# Minibinder design against a GNAT family acetyltransferase

The target is an acetyltransferase (GNAT) family domain-containing protein from Ditylenchus destructor.

Target sequence: MMNFQVWPGIDTYTGVYCTFAFGAFIEEKADETTLEQLVGAIALNDVVPFRREEYTRILNDDAEKYGYITYFLTHPDTKYRGQGIGSNLYRKVLAEYKKRFKRNKYGLFLDVGQRKLEQKKMYEHLGLRKVGEFGYGESDVDDVYAITWNTS

Starting binder: MKEMEKLIKELSKLFEEYDEALENGDSDEKIQEIQEKIRKLFKEFISLALKTKKITQEDAYFYNARLFKALFNQDKNLSEILKQIKKKIE

In silico complex, binder last:
Amino acid sequence: MMNFQVWPGIDTYTGVYCTFAFGAFIEEKADETTLEQLVGAIALNDVVPFRREEYTRILNDDAEKYGYITYFLTHPDTKYRGQGIGSNLYRKVLAEYKKRFKRNKYGLFLDVGQRKLEQKKMYEHLGLRKVGEFGYGESDVDDVYAITWNTS
Amino acid sequence: MKEMEKLIKELSKLFEEYDEALENGDSDEKIQEIQEKIRKLFKEFISLALKTKKITQEDAYFYNARLFKALFNQDKNLSEILKQIKKKIE
Repeated sequence: MMNFQVWPGIDTYTGVYCTFAFGAFIEEKADETTLEQLVGAIALNDVVPFRREEYTRILNDDAEKYGYITYFLTHPDTKYRGQGIGSNLYRKVLAEYKKRFKRNKYGLFLDVGQRKLEQKKMYEHLGLRKVGEFGYGESDVDDVYAITWNTS
Repeated sequence: MKEMEKLIKELSKLFEEYDEALENGDSDEKIQEIQEKIRKLFKEFISLALKTKKITQEDAYFYNARLFKALFNQDKNLSEILKQIKKKIE
């Protein structure tokens, strides 16, 4: 099991603006130098920054009532699998989001390419469910996954 | 615009270099070097597309996020991102 540390504020590093961003880092030695490796990342916007009308239709609800996960990534190298990186990132962003916005928000959503089967399994493990699809054309379709924690 | 076409051509060449580096199993340092070149050039390309009003701020955000995800995952789908932007620009 490898040790990793989660740090906030990664959005300035990635250049993708968001409300919250966390990165998971490990240190690896290469000869006599120590390298920091980004091995996971998650970013959340309190309101989705694009295509709000499309997402409102997909969610069958006002998209502004939901947080949007702009990216949720774990490094593809198999040596980083099974380390709890994704779960740790999700718990941290979720805790911060619920702390600031719980009363005003109904849940979270994200989109994912239809061929990203491993990522979809991870999302389902975390409790998200497919709620629709969004296409850019005939051949490029994303699945939309959401989790709701508000009860009416 | 000739400057836009030049950037697209340079990006396409970097994407091929990136794909080749991944295929060859090049070092993490080499891959990161190519990624940095891609990020800088793509930023310049998006900035020009915004300045010339070929794309919106929402488009720019969407494409920047897609590039970051693709680079992080080391996906070989970077040329597809460029195709989508070119189609939008027309």

All structures and binding effects here come from computation, and none is measured.

## Helix 3 and the neighboring helices

In round 1, F62→A + F72→Y + Q84→R produces a large predicted loss in binding relative to the starting design, the first reference. In that design, binder F62 lies against target F50, R51 and Y136, binder F72 nestles among target L38, V39, G40, L73, T74 and H75, and binder Q84 hydrogen-bonds to target D140. The variant cannot be placed reliably on the target. Removing one ring or crowding the other with a hydroxyl could be responsible, and the reference is unchanged.

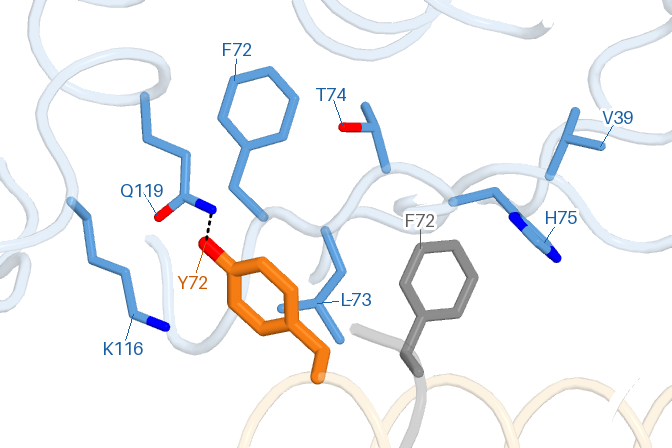
Binder F72→Y near target V39, L73, T74 and H75, with the old side chain in gray, the new one in orange and target residues in blue. In every panel, a dashed line is a polar contact in that particular model; some don't hold up in repeat predictions, and the text doesn't count them.

Once D28→I + A65→V is introduced in round 2, the design becomes a tighter binder in the model. Binder D28 has no stable partner, whereas I28 reaches target E28 and L35. Binder A65 only grazes target V16 and T70, and the larger valine settles against both. Binder F68 also gains target L38 and A41, although binder Q84 loses its hydrogen bond. Added nonpolar contact at either mutated site could explain the gain, and both mutations enter the reference.

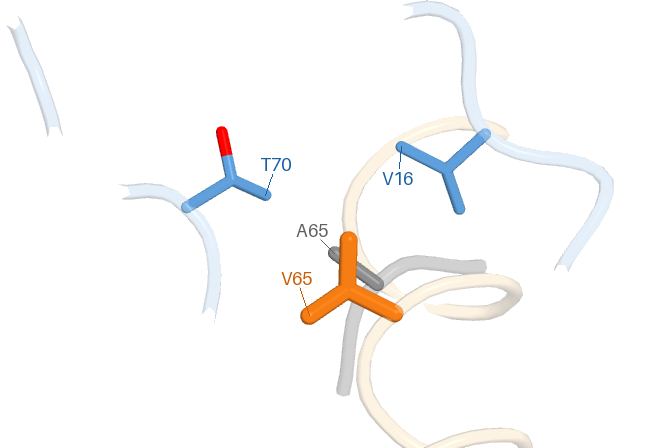
Binder A65→V beside target V16 and T70.

For E29→S + F72→S in round 3, the model expects binding to fall sharply. Binder position 29 lets go of target L35, and of the broad patch that surrounds binder F72, serine retains only target L73. A small polar side chain cannot fill the space of a phenyl ring, so position 72 is the likelier cause. Neither mutation is kept.

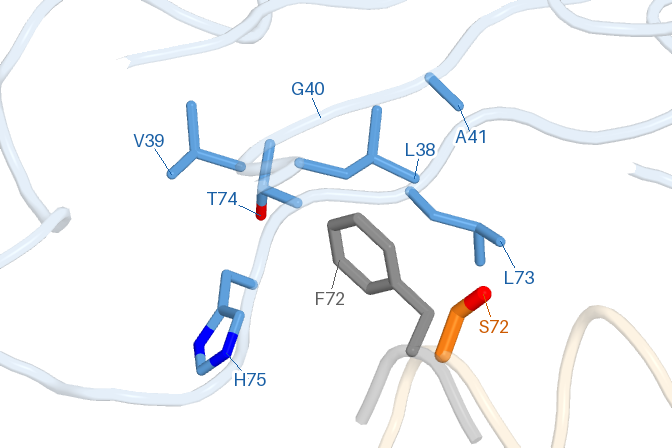
Binder F72→S among target L38, V39, G40, L73, T74 and H75.

In round 4, I'd call E29→R + R39→M + N73→K a predicted loser for binding. Binder R29 adds a hydrogen bond to target T33, binder M39 touches target T14 as well as Y13, and binder K73 rests on target P76, which asparagine only brushes. Meanwhile, binder F72 slips away from target V39 and G40. Poorer seating of that ring may outweigh the new contacts, or the lysine may be unwelcome near the positive target K116. The reference stands.

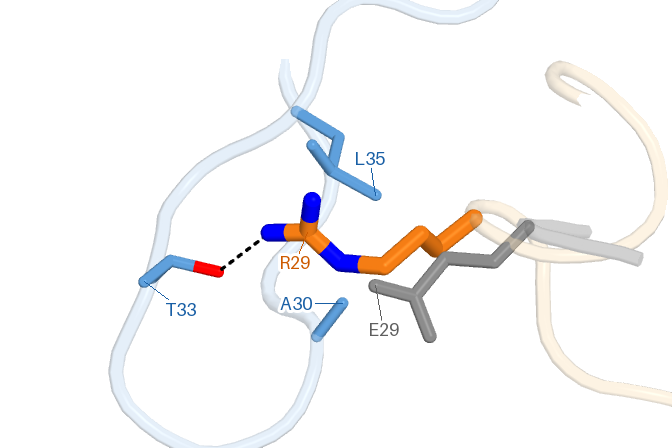
Binder E29→R near target A30, T33 and L35.

Introduced into the reference in round 5, V65→A + Q84→H produces a loss in computed binding. Binder H84 finds target Y136, where glutamine has no lasting contact, but alanine at binder position 65 again hardly reaches target V16 and T70. Together with round 2, this suggests that valine fills a useful space, although neither round changes it alone. V65 and Q84 stay.

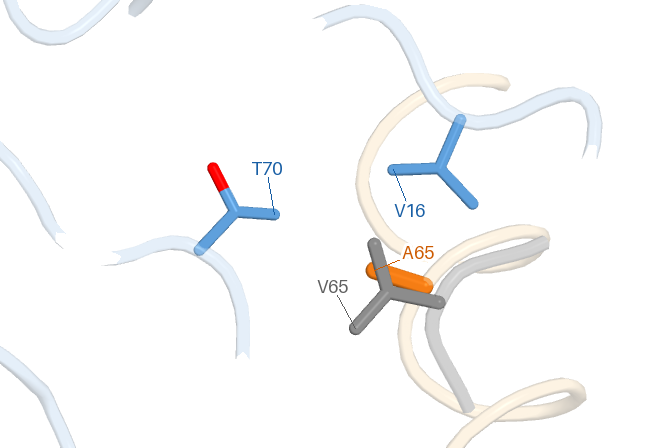
Binder V65→A beside target V16 and T70.

## The aromatic face of helix 3

With R39→P + K69→M + F72→L in round 6, the design becomes a much weaker binder in the prediction. In the reference, binder R39 touches target Y13, and binder K69 lies along target Y71 and L73, next to the patch covered by binder F72. The variant has no dependable bound structure. Proline may distort helix 2, methionine removes a charge, and leucine offers less flat surface than phenylalanine. All three are discarded.

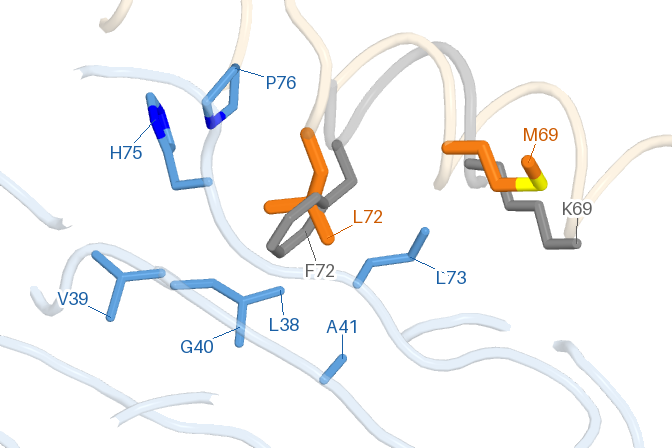
Binder F72→L + K69→M with target L38, V39, G40, L73 and H75.

For round 7's E58→W + Y61→W + F68→S, the model expects binding to drop steeply. In the reference, binder E58 forms a salt bridge with target R51, and binder F68 covers target T14, L38, A41, Y71 and L73. Binder Y61 sits against target V16, P49 and F50 while hydrogen-bonding to N45 and T70. The variant's placement is uncertain, but tryptophan cannot reproduce glutamate's charge or tyrosine's hydroxyl, and serine gives up a whole ring. Any of these could matter, and the reference remains.

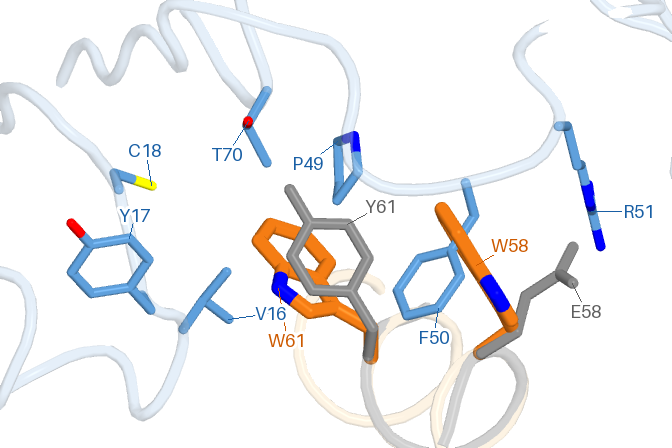
Binder Y61→W + E58→W, overlaid on the earlier design's pose, near target V16, P49, F50, R51 and T70.

I'd call Q35→V + Y61→R, in round 8, a loser for modelled binding. Binder position 35 makes no persistent contact in either form. Binder R61 touches target Y17 but gives up the tyrosine's contacts, including the hydrogen bonds to target N45 and T70, and binder V65 loses target V16. A salt bridge appears between binder K69 and target D111, apparently too little to compensate. A flexible, charged chain seems a poor substitute for the tyrosine ring, and the pair is dropped.

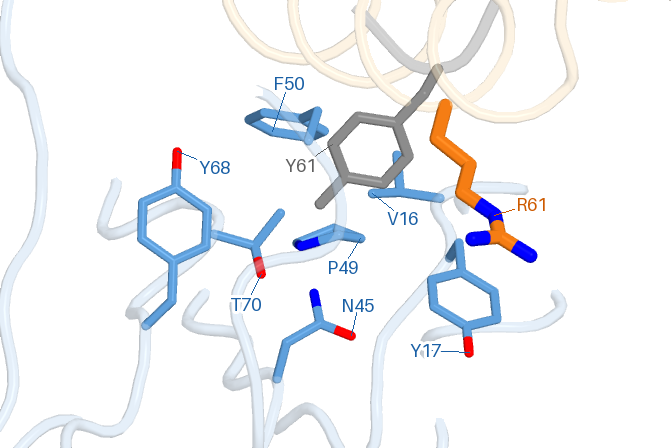
Binder Y61→R among target Y17, N45, P49, F50 and T70.

In round 9, E58→V + V65→H + F72→S produces a large loss in predicted binding. No trustworthy complex emerges, so the explanation rests on the old contacts. Valine cannot pair with the charge of target R51, histidine may be too bulky for the space beside target V16 and T70, and serine again removes the binder's F72 ring. None of these is carried forward.

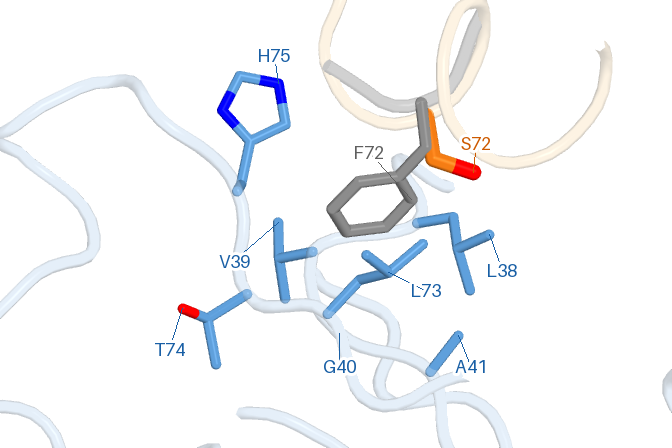
Binder F72→S, overlaid on the earlier design's pose, with target L38, V39, G40, L73 and H75.

## Helix 2 and the target surface around F50 and Y136

Once E29→F + E58→N + F62→H is introduced in round 10, the binder is predicted to become weaker. Binder F29 spreads from target L35 onto A30, T33 and T34. However, binder N58 keeps target F50 without the salt bridge to R51, and binder H62 keeps target Y136 but also leaves R51. The losses around that arginine plausibly cost more than helix 2 gains, and the reference is retained.

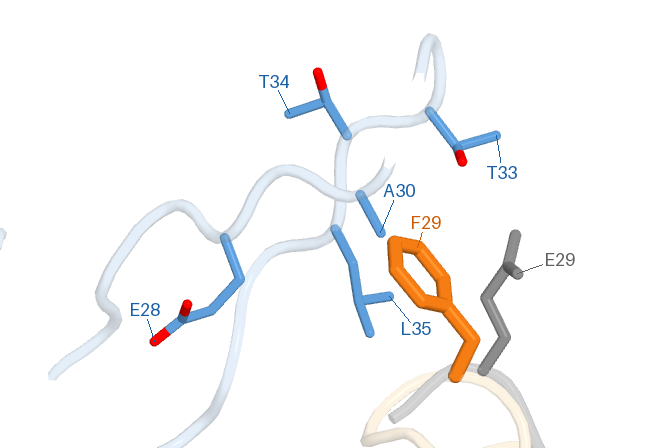
Binder E29→F beside target A30, T33, T34 and L35.

For E29→N + R39→Y + Y61→R in round 11, the model expects binding to fall a long way. The reference uses binder E29 against target L35 and binder R39 against target Y13, and the variant's contacts cannot be read with confidence. Losing binder Y61 is a reasonable suspect, as in round 8, though the steeper fall suggests that the accompanying mutations matter too. The set is rejected.

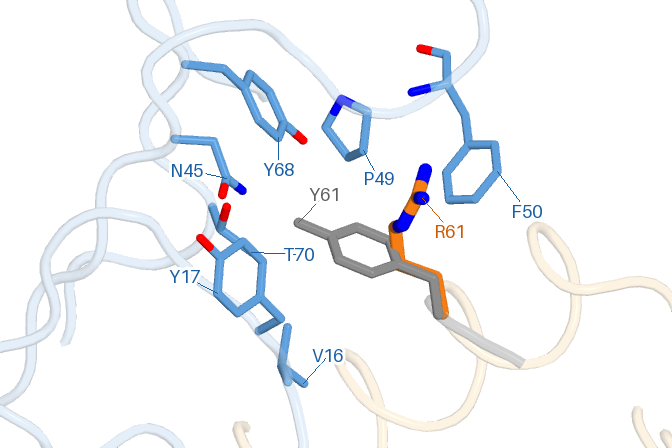
Binder Y61→R, overlaid on the earlier design's pose, near target N45, P49, F50 and T70.

In round 12, I'd call Q32→N + F62→Y + Q84→K a predicted winner for binding. Binder position 32 trades a hydrogen bond to the backbone of target E36 for one to Q37. Binder Y62 leaves target R51 but keeps its ring on Y136 and adds a hydrogen bond to D140, and binder K84 forms a salt bridge with that same aspartate. Binder E58 and D59 also engage target Y136. A hydroxyl and a positive charge both suit a carboxylate, which may explain the gain, and the three mutations join the reference together.

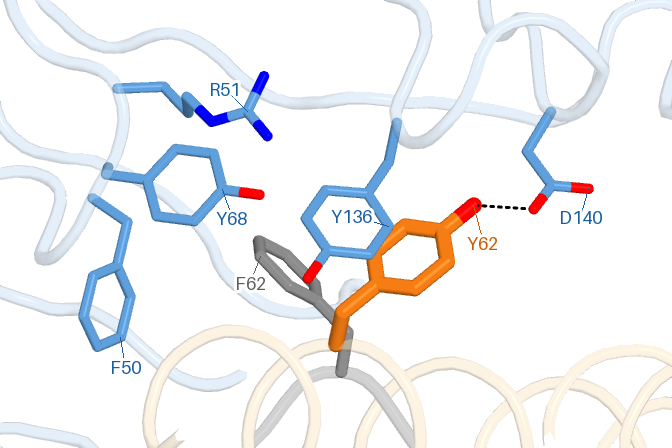
Binder F62→Y with target F50, R51, Y136 and D140.

Introduced into this new reference in round 13, Q57→K + Y61→H produces a computed loss in binding. Binder K57 meets target F50 more fully than glutamine does. Binder H61 also touches F50, but loses target P49 and the hydrogen bonds to N45 and T70, while binder V65 parts from target T70. Histidine is aromatic yet probably too short to do the tyrosine's job. Neither mutation stays.

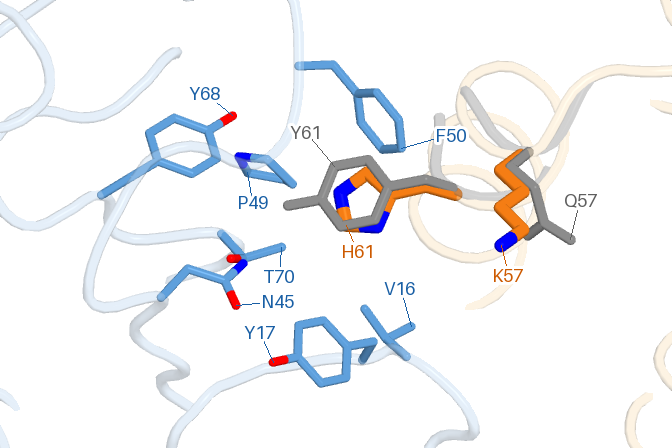
Binder Y61→H + Q57→K near target N45, P49, F50 and T70.

With N32→L + Y62→L in round 14, the modelled binder becomes far weaker. Neither leucine holds a lasting contact, so the hydrogen bonds from these positions to target Q37 and D140 disappear. Binder E58 and D59 also detach from target Y136. Nonpolar character alone appears insufficient here, and N32 and Y62 remain in the reference.

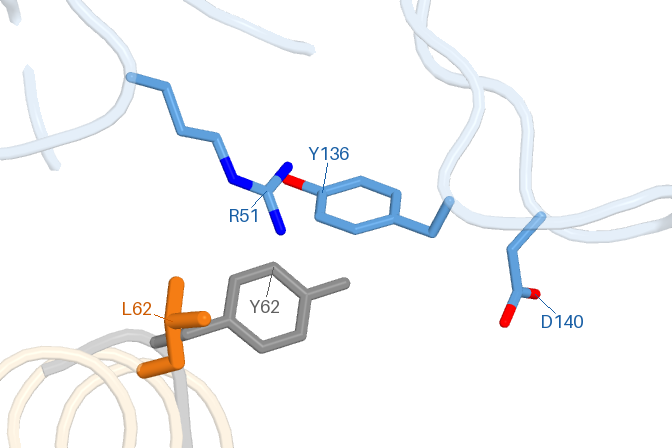
Binder Y62→L beside target R51, Y136 and D140.

## The ends of helix 3 and the start of helix 2

For Y61→E + N73→S + D75→E in round 15, the model expects binding to fall. Binder E61 merely skims target P49 and F50, without the tyrosine's hydrogen bonds, and binder S73 lacks the asparagine's hydrogen bond to target Q119. Binder E75 preserves the salt bridge to target K116, but binder E58 loses its own to target R51. Placing a carboxylate beside a nonpolar patch is a likely cost, and the variant is set aside.

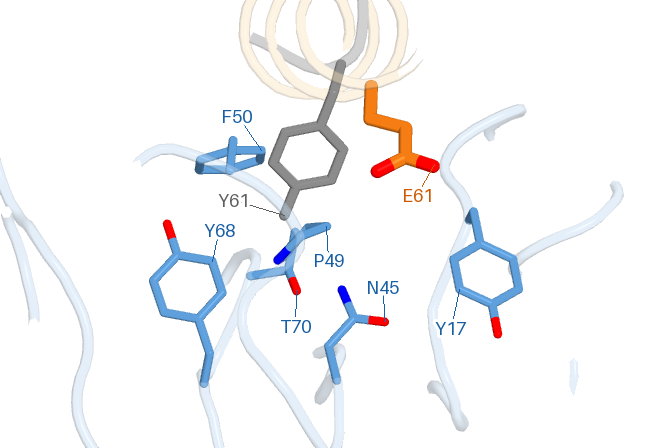
Binder Y61→E among target N45, P49, F50 and T70.

I'd call round 16's I28→F + E58→A + D75→E a loser for predicted binding. Binder F28 adds target L35 to the isoleucine's contact with target Q37, but binder N32 loses its hydrogen bond there. Binder A58 retains only target F50, giving up R51 and Y136, and binder D59 releases Y136 too. This time binder E75 fails to hold target K116. The extra ring contact seems a poor trade for these polar links, so the reference stays.

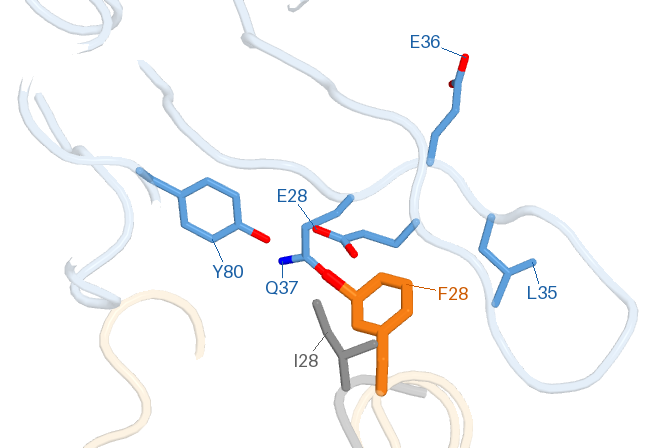
Binder I28→F near target L35, E36 and Q37.

In round 17, E29→L + N73→D produces a gain in predicted binding. Binder E29 touches target L35 but sits close to the like-charged D31, whereas leucine removes that charge and lies against target A30, T33 and L35. Binder D73 keeps the hydrogen bond to target Q119 and adds a salt bridge to K116. Better charge matching at either site may contribute, and both mutations are kept.

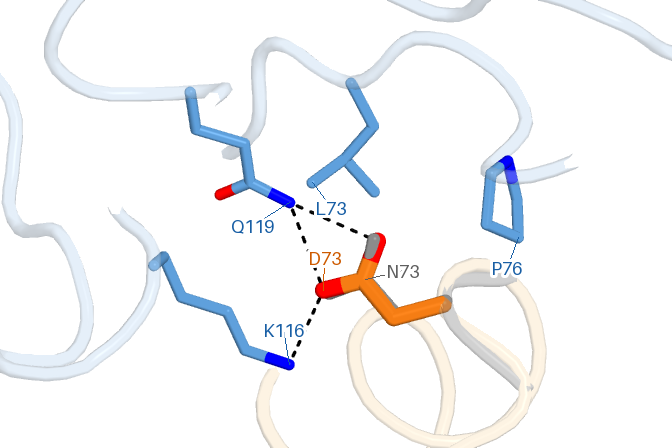
Binder N73→D with target L73, P76, K116 and Q119.

## The whole interface

The best design is the one from round 17, carrying D28→I + E29→L + Q32→N + F62→Y + A65→V + N73→D + Q84→K. It is predicted to bind far better than the start, with a confidently modelled interface.

Final binder: MKEMEKLIKELSKLFEEYDEALENGDSILKINEIQEKIRKLFKEFISLALKTKKITQEDAYYYNVRLFKALFDQDKNLSEILKKIKKKIE

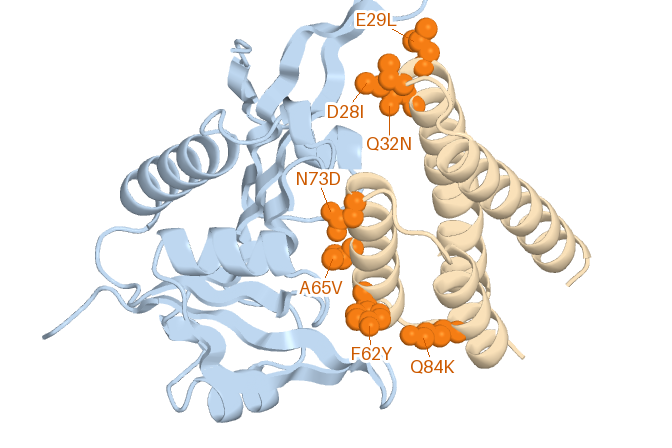
The final complex, with the target in pale blue, the binder in pale orange and side chains that differ from the start as orange spheres.

The predictions favor an interface carried by binder helix 3, although mutations always come in groups, so each position's role is inferred. Binder position 61 suits tyrosine, which both covers target P49 and F50 and hydrogen-bonds to N45 and T70. Binder positions 68 and 72 suit phenylalanines around target L73, and binder position 65 suits a compact valine against target V16 and T70.

Around this core, the predictions favor matched polar partners: binder E58 with target R51, binder Y62 and K84 with target D140, and binder D73 and D75 with target K116. On helix 2, they favor aliphatic residues at binder positions 28 and 29 and a hydrogen-bonding amide at 32. They argue against replacing binder Y61 or F72, removing the ring at binder position 62, placing an acid beside target D31, or gaining contact at the edge at the expense of established salt bridges and hydrogen bonds.